The target is a bacterial DUF1330 domain-containing protein, and the sequence here may be one domain of it. The binding site spans a helical face, strands and loops, mixing aromatic, polar and charged side chains.

Target sequence: MPAYIIFTRTKTIDRGELEKYWSMIKKTMNGHAIEVLVSYGNFDVLEGEDIEGIVVAKFPDMASAKNWYYSDSYKAAAAHRIKGAIYNGVLVEGIF

Starting minibinder, 86 residues: SPKLSAEERAAIAARVAEQILREAAAAGETDRLASPKKRDNYGEQVREFYYEFMEETGGSASLTYDNPEARERILAYVRRKLREAQ

Modelled complex:
Amino acid sequence: MPAYIIFTRTKTIDRGELEKYWSMIKKTMNGHAIEVLVSYGNFDVLEGEDIEGIVVAKFPDMASAKNWYYSDSYKAAAAHRIKGAIYNGVLVEGIF
Amino acid sequence: SPKLSAEERAAIAARVAEQILREAAAAGETDRLASPKKRDNYGEQVREFYYEFMEETGGSASLTYDNPEARERILAYVRRKLREAQ
């Protein structure tokens, strides 16, 4: 069963920290099977609270997603993301 | 090999995003540029393709925006990725 990580950014706090995160994130994917399906694609909020952008990444399974999310390389990058902005992040199992 | 610093890459990313947004506006893009938030989001998508380019090419210090050949390689990659994303 494939798995998906969905990040929505609700508020930018420190753009310099966020840009540091962006500069690091591609290297964190080395050695992981990740397919980025949405990377700040055009969006409309149909209902619920406003967002600034959305990223959707597909993984072979839940374990592969967790291996990346909790990897040392991603943790190092994520420290900058957390200082730079408020996100909601969800890992979900898909049907395909 | 010498590599661009994070600050240098961020500065180039910003210039690439600015150029692509100008091109989209000139081409009559409306929905994607309909608000400051949508423009910022599109700029972030452009920056992600730039960072992809830098990862794939190893981030050589010669890939500066002031070098016309480097600039054309960067813009060509980003434009292609944007077309493929449509």

All structures and outcomes here are computed predictions, not laboratory measurements. Each round compares a variant with the parent, the best design so far, and substitutions carry forward only where stated.

## Round 1

Q: What does R32V do in a binder loop?

A: It leaves predicted binding about the same. Arg32 only grazes target Asn42, and valine rests against that residue without apparent benefit.

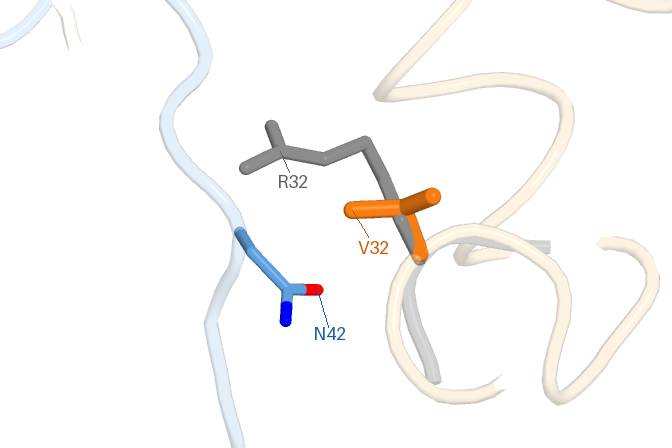
R32V beside target Asn42, with the old side chain gray, the new one orange and the target's residues blue. Only one of the repeated predictions is pictured each time, with dashes for its possible hydrogen bonds; some don't hold up in repeat predictions, and the text doesn't count them.

## Round 2

Q: How does D31L/Y51E fare?

A: It is expected to hurt. In the parent, loop residue Asp31 hydrogen-bonds to target Asn42, and Tyr51 in helix 2 lies against target Trp22 and Ser23. The variant cannot be placed reliably, and neither substitution can be blamed alone.

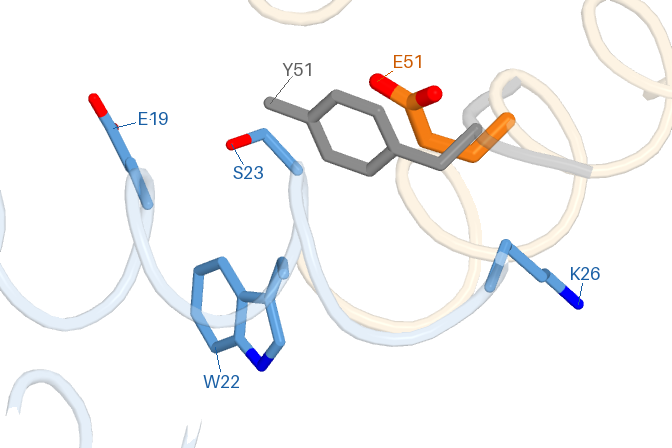
Y51E with target Glu19, Trp22, Ser23 and Lys26.

## Round 3

Q: What comes of A6R in helix 1?

A: The prediction is about level. Ala6 sits at the fringe of target Lys20 and Ser23; the longer arginine reaches target Met24, which seems to add little.

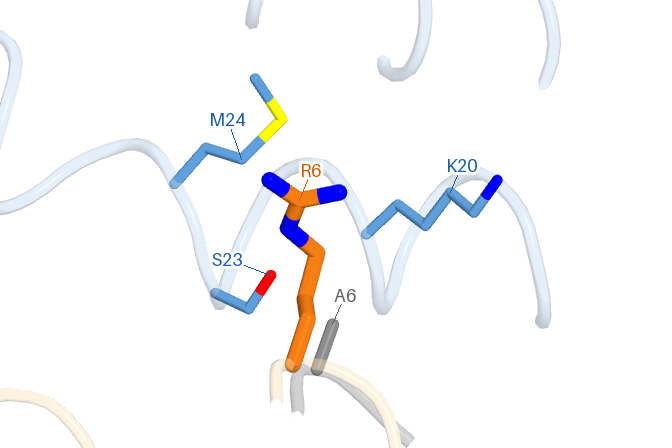
A6R with target Lys20, Ser23 and Met24.

## Round 4

Q: What is the effect of K38Q in helix 2?

A: It is predicted to diminish binding. Lys38 hydrogen-bonds to target Asn42 and forms a salt bridge with target Asp44. The variant's placement is uncertain, but neutral glutamine cannot keep the charge pair, a likely cost.

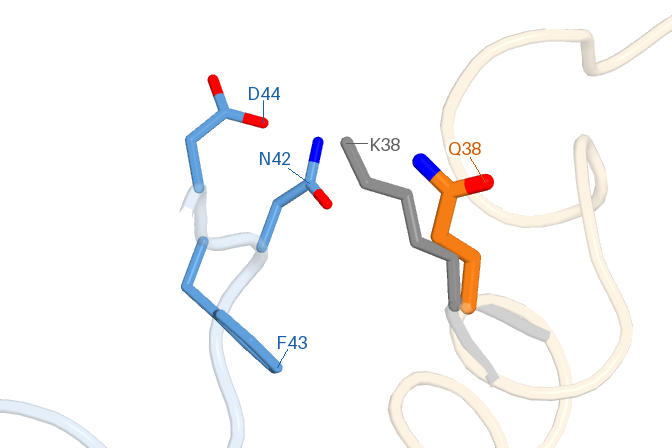
K38Q with target Asn42, Phe43 and Asp44.

## Round 5

Q: How does N41R in helix 2 compare?

A: It comes out far behind in the prediction. Asn41 hydrogen-bonds to the target backbone at Tyr40 and Gly41 while nestling against target Tyr40 and Phe43. Arginine is probably too long for this close fit, though the variant yields no dependable bound structure.

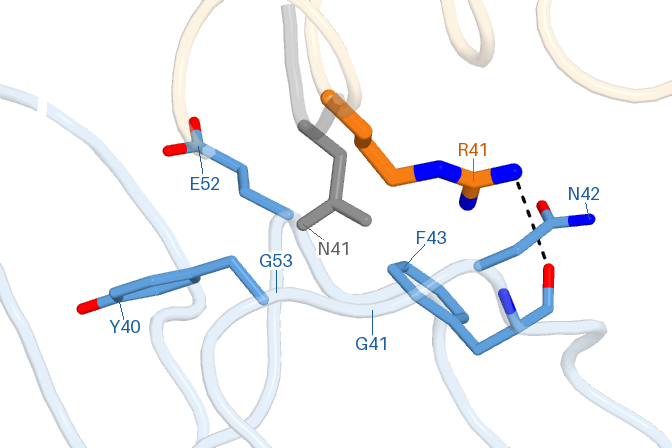
N41R with target Tyr40, Gly41, Asn42 and Phe43.

## Round 6

Q: What happens with Y51K?

A: The variant is expected to be a much weaker binder. Its contacts are uncertain, but flexible, charged lysine presumably cannot replace the broad ring that Tyr51 sets against target Trp22 and Ser23.

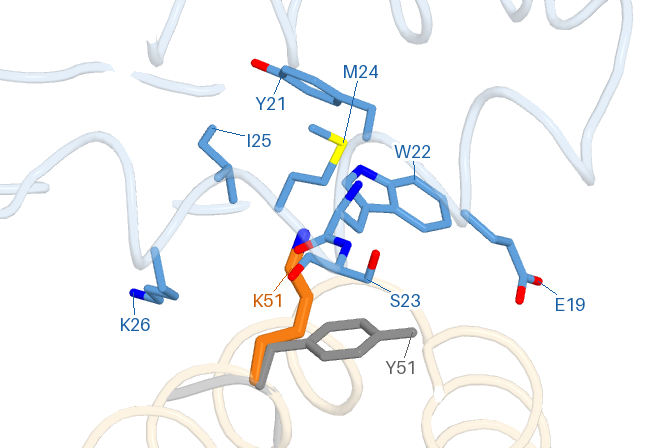
Y51K overlaid on the parent's pose, with target residues including Glu19, Trp22, Ser23 and Lys26.

## Round 7

Q: Where does R32A/E55A land?

A: It roughly ties the parent in the prediction. Position 32 still skims target Asn42. In helix 2, Ala55 keeps glutamate's contact with target Lys26 but loses its hydrogen bond to target Asn30, suggesting that this bond is dispensable.

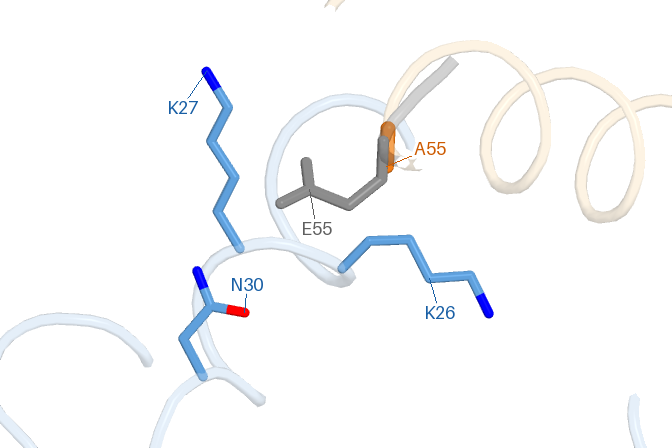
E55A with target Lys26, Lys27 and Asn30.

## Round 8

Q: What about Y51R?

A: It gives a poorer predicted binder, with no reliable placement. The loss is milder than with lysine, perhaps because arginine's flat end partly mimics a ring beside target Trp22.

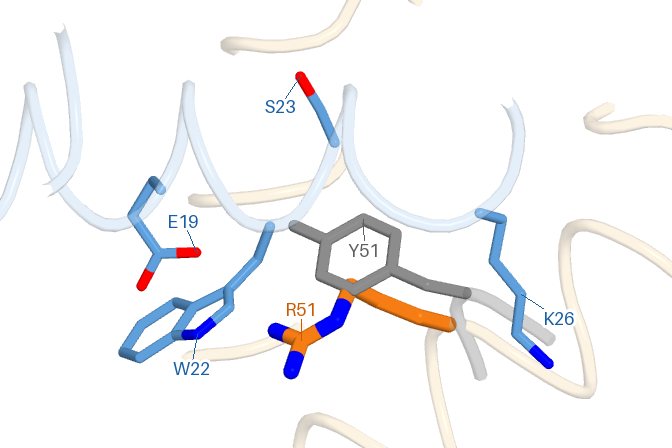
Y51R with target Glu19, Trp22, Ser23 and Lys26.

## Round 9

Q: What does D31S do?

A: Predicted binding is essentially unchanged. Serine preserves the hydrogen bond to target Asn42 and removes a negative charge near target Asp44, so that repulsion appears minor.

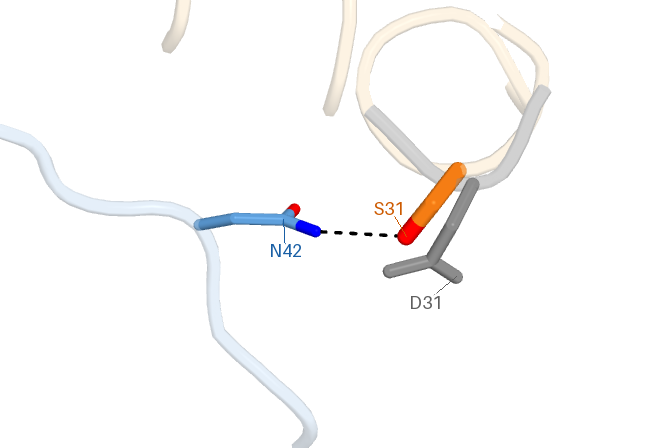
D31S with target Asn42.

## Round 10

Q: How does N41A fare?

A: It is expected to hurt greatly, and its bound position is unresolved. Alanine's side chain cannot hydrogen-bond to the target backbone. Since both smaller and larger replacements do badly, asparagine's particular reach and amide group probably matter.

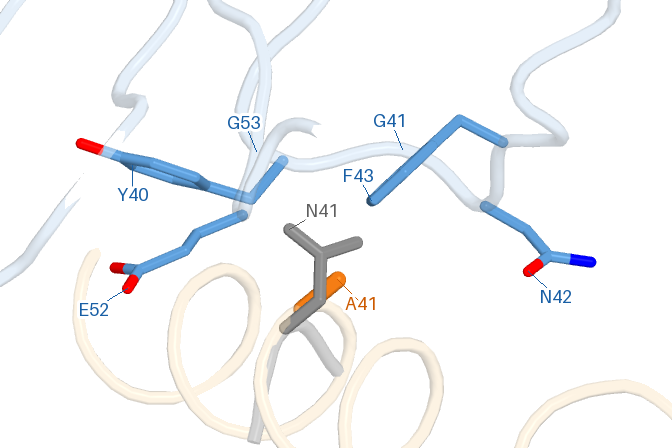
N41A overlaid on the parent's pose, with target Tyr40, Gly41, Asn42 and Phe43.

## Round 11

Q: What comes of E48V in helix 2?

A: It is predicted to boost binding greatly, and the variant becomes the parent. Glu48 touches only target Tyr40, whereas valine meets both Tyr40 and Trp22. A compact hydrophobic group likely suits these rings better than a carboxylate, which is costly to shield from water.

Elsewhere, binder Arg32 and Lys37 gain hydrogen bonds to the target backbone, while binder Asn41 and Glu44 lose their packing against target Tyr40.

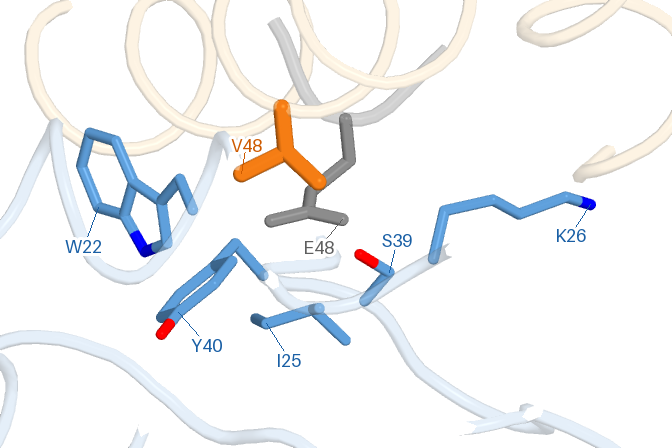
E48V with target Trp22, Ile25, Lys26, Ser39 and Tyr40.

## Round 12

Q: What is the effect of E44D, one helical turn away?

A: It comes out far ahead in the prediction and is carried forward. Aspartate keeps glutamate's salt bridges to target Arg9 and Arg15 and its contact with target Trp22. Both it and binder Asn41 now lean on target Tyr40, although binder Arg32 and Lys38 lose hydrogen bonds to the target backbone. The shorter acid may let the helix sit more snugly while satisfying the same charges.

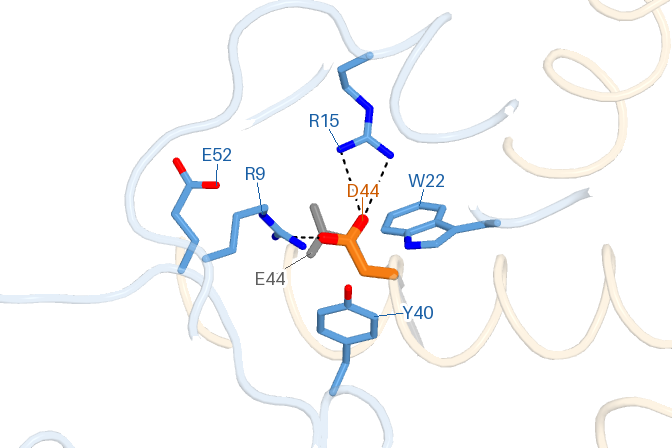
E44D with target Arg9, Arg15, Trp22, Tyr40 and Glu52.

## Round 13

Q: How does A10R/E55A compare?

A: It is a better predicted binder, and both substitutions join the parent. In helix 1, Ala10 scarcely reaches target Glu19, while arginine lies against both Gly16 and Glu19 of the target. Position 55 touches target Lys26 before and after. The added helix 1 contact is a plausible cause, but neither substitution is tested alone.

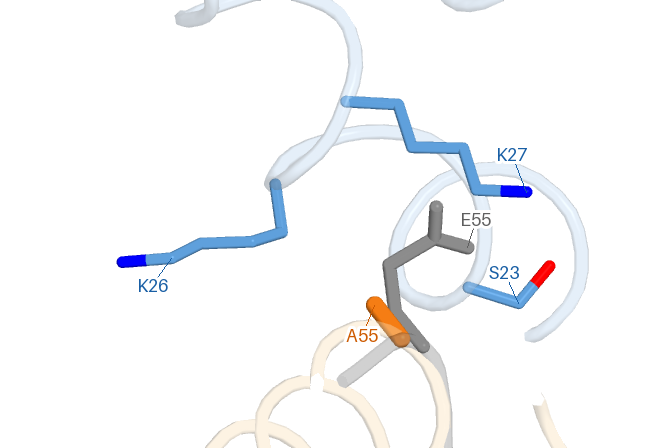
E55A with target Ser23, Lys26 and Lys27.

## Round 14

Q: What happens with D44I/R47Y in helix 2?

A: The pair is predicted to diminish binding. Ile44 contacts target Trp22 and Tyr40 but forfeits the salt bridges to target Arg9 and Arg15. Tyr47 touches target Glu19 and removes a like charge near Arg15, yet gives up arginine's salt bridge to Glu19 and contact with Trp22. Binder Arg10 now pairs with that glutamate, apparently too little to offset the losses, which cannot be divided between the two substitutions.

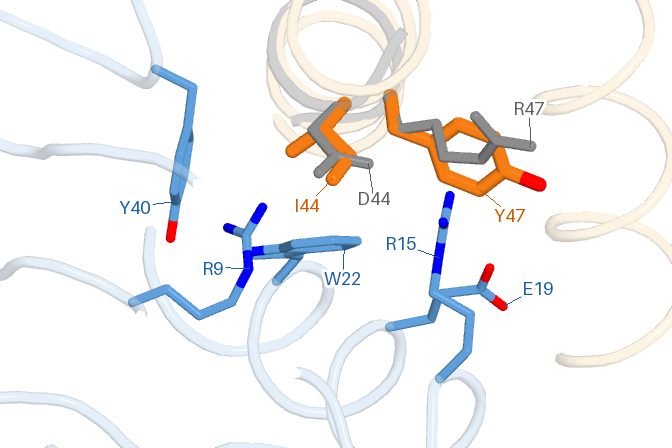
D44I/R47Y with target Arg9, Arg15, Glu19, Trp22 and Tyr40.

## Round 15

Q: Where does K37N/K38N in helix 2 land?

A: It comes out behind in the prediction. The lysines form salt bridges with target Asp50 and Asp44, respectively. Asn37 instead hydrogen-bonds to target Asp50 and the Ile51 backbone, and Asn38 to target Asn42 and the Phe43 backbone. Binder Asp31 also loses its bond to Asn42. As with K38Q, neutral amides seem to serve this acidic patch less well than positive charges.

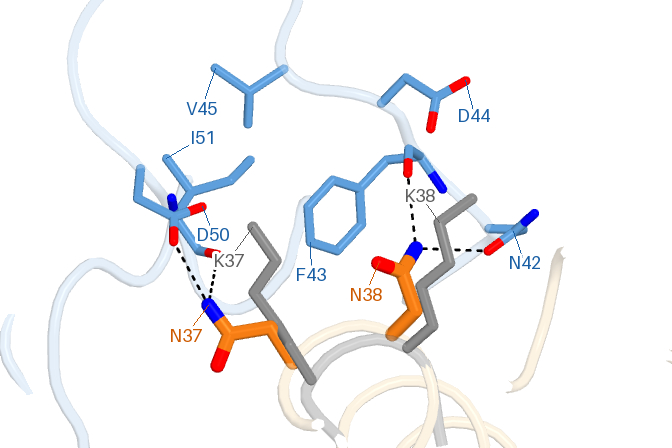
K37N/K38N with target Asn42, Phe43, Asp44, Asp50 and Ile51.

## Round 16

Q: What does A55V do?

A: It makes little predicted difference, so the parent stays. Valine extends alanine's contact with target Lys26 to Lys27, while binder Glu56 stops packing against Lys26, possibly an even trade.

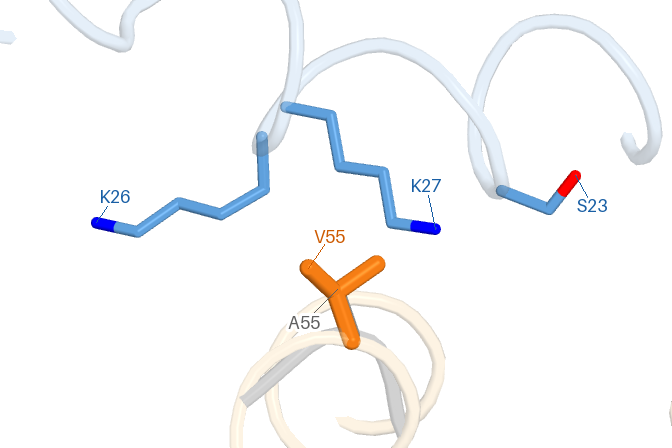
A55V with target Ser23, Lys26 and Lys27.

## What the target wants

The best design overall comes from round 13 and carries A10R/E44D/E48V/E55A. It is expected to be a much stronger binder than the start, and its interface is modelled with confidence.

Final sequence: SPKLSAEERRAIAARVAEQILREAAAAGETDRLASPKKRDNYGDQVRVFYYEFMAETGGSASLTYDNPEARERILAYVRRKLREAQ

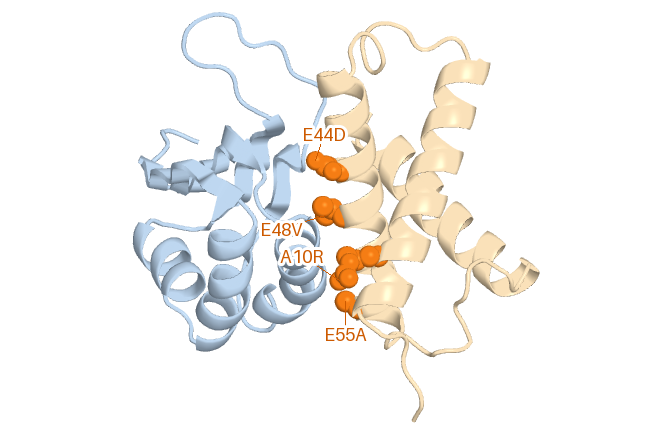
The whole final complex, with the target pale blue, the binder pale orange and side chains that differ from the start as orange spheres.

The predictions favor an interface carried by binder helix 2. At its center, they prefer a compact hydrophobic residue at 48 against target Trp22 and Tyr40, and a short acid at 44 facing target Arg9 and Arg15. They also favor keeping Asn41 for its hydrogen bonds to the target backbone and Tyr51 for its ring against target Trp22.

Around that center, the predictions favor complementary charge, most clearly binder Lys38 opposite target Asp44. Binder Lys37 near target Asp50, and binder Arg47 and Arg10 near target Glu19, have support only from paired substitutions. Binder positions 6, 31, 32 and 55 appear more tolerant. The changes to avoid, by these predictions, are replacing Asn41 with a much longer or smaller residue, putting a charge at 51, and trading salt bridges for neutral contacts.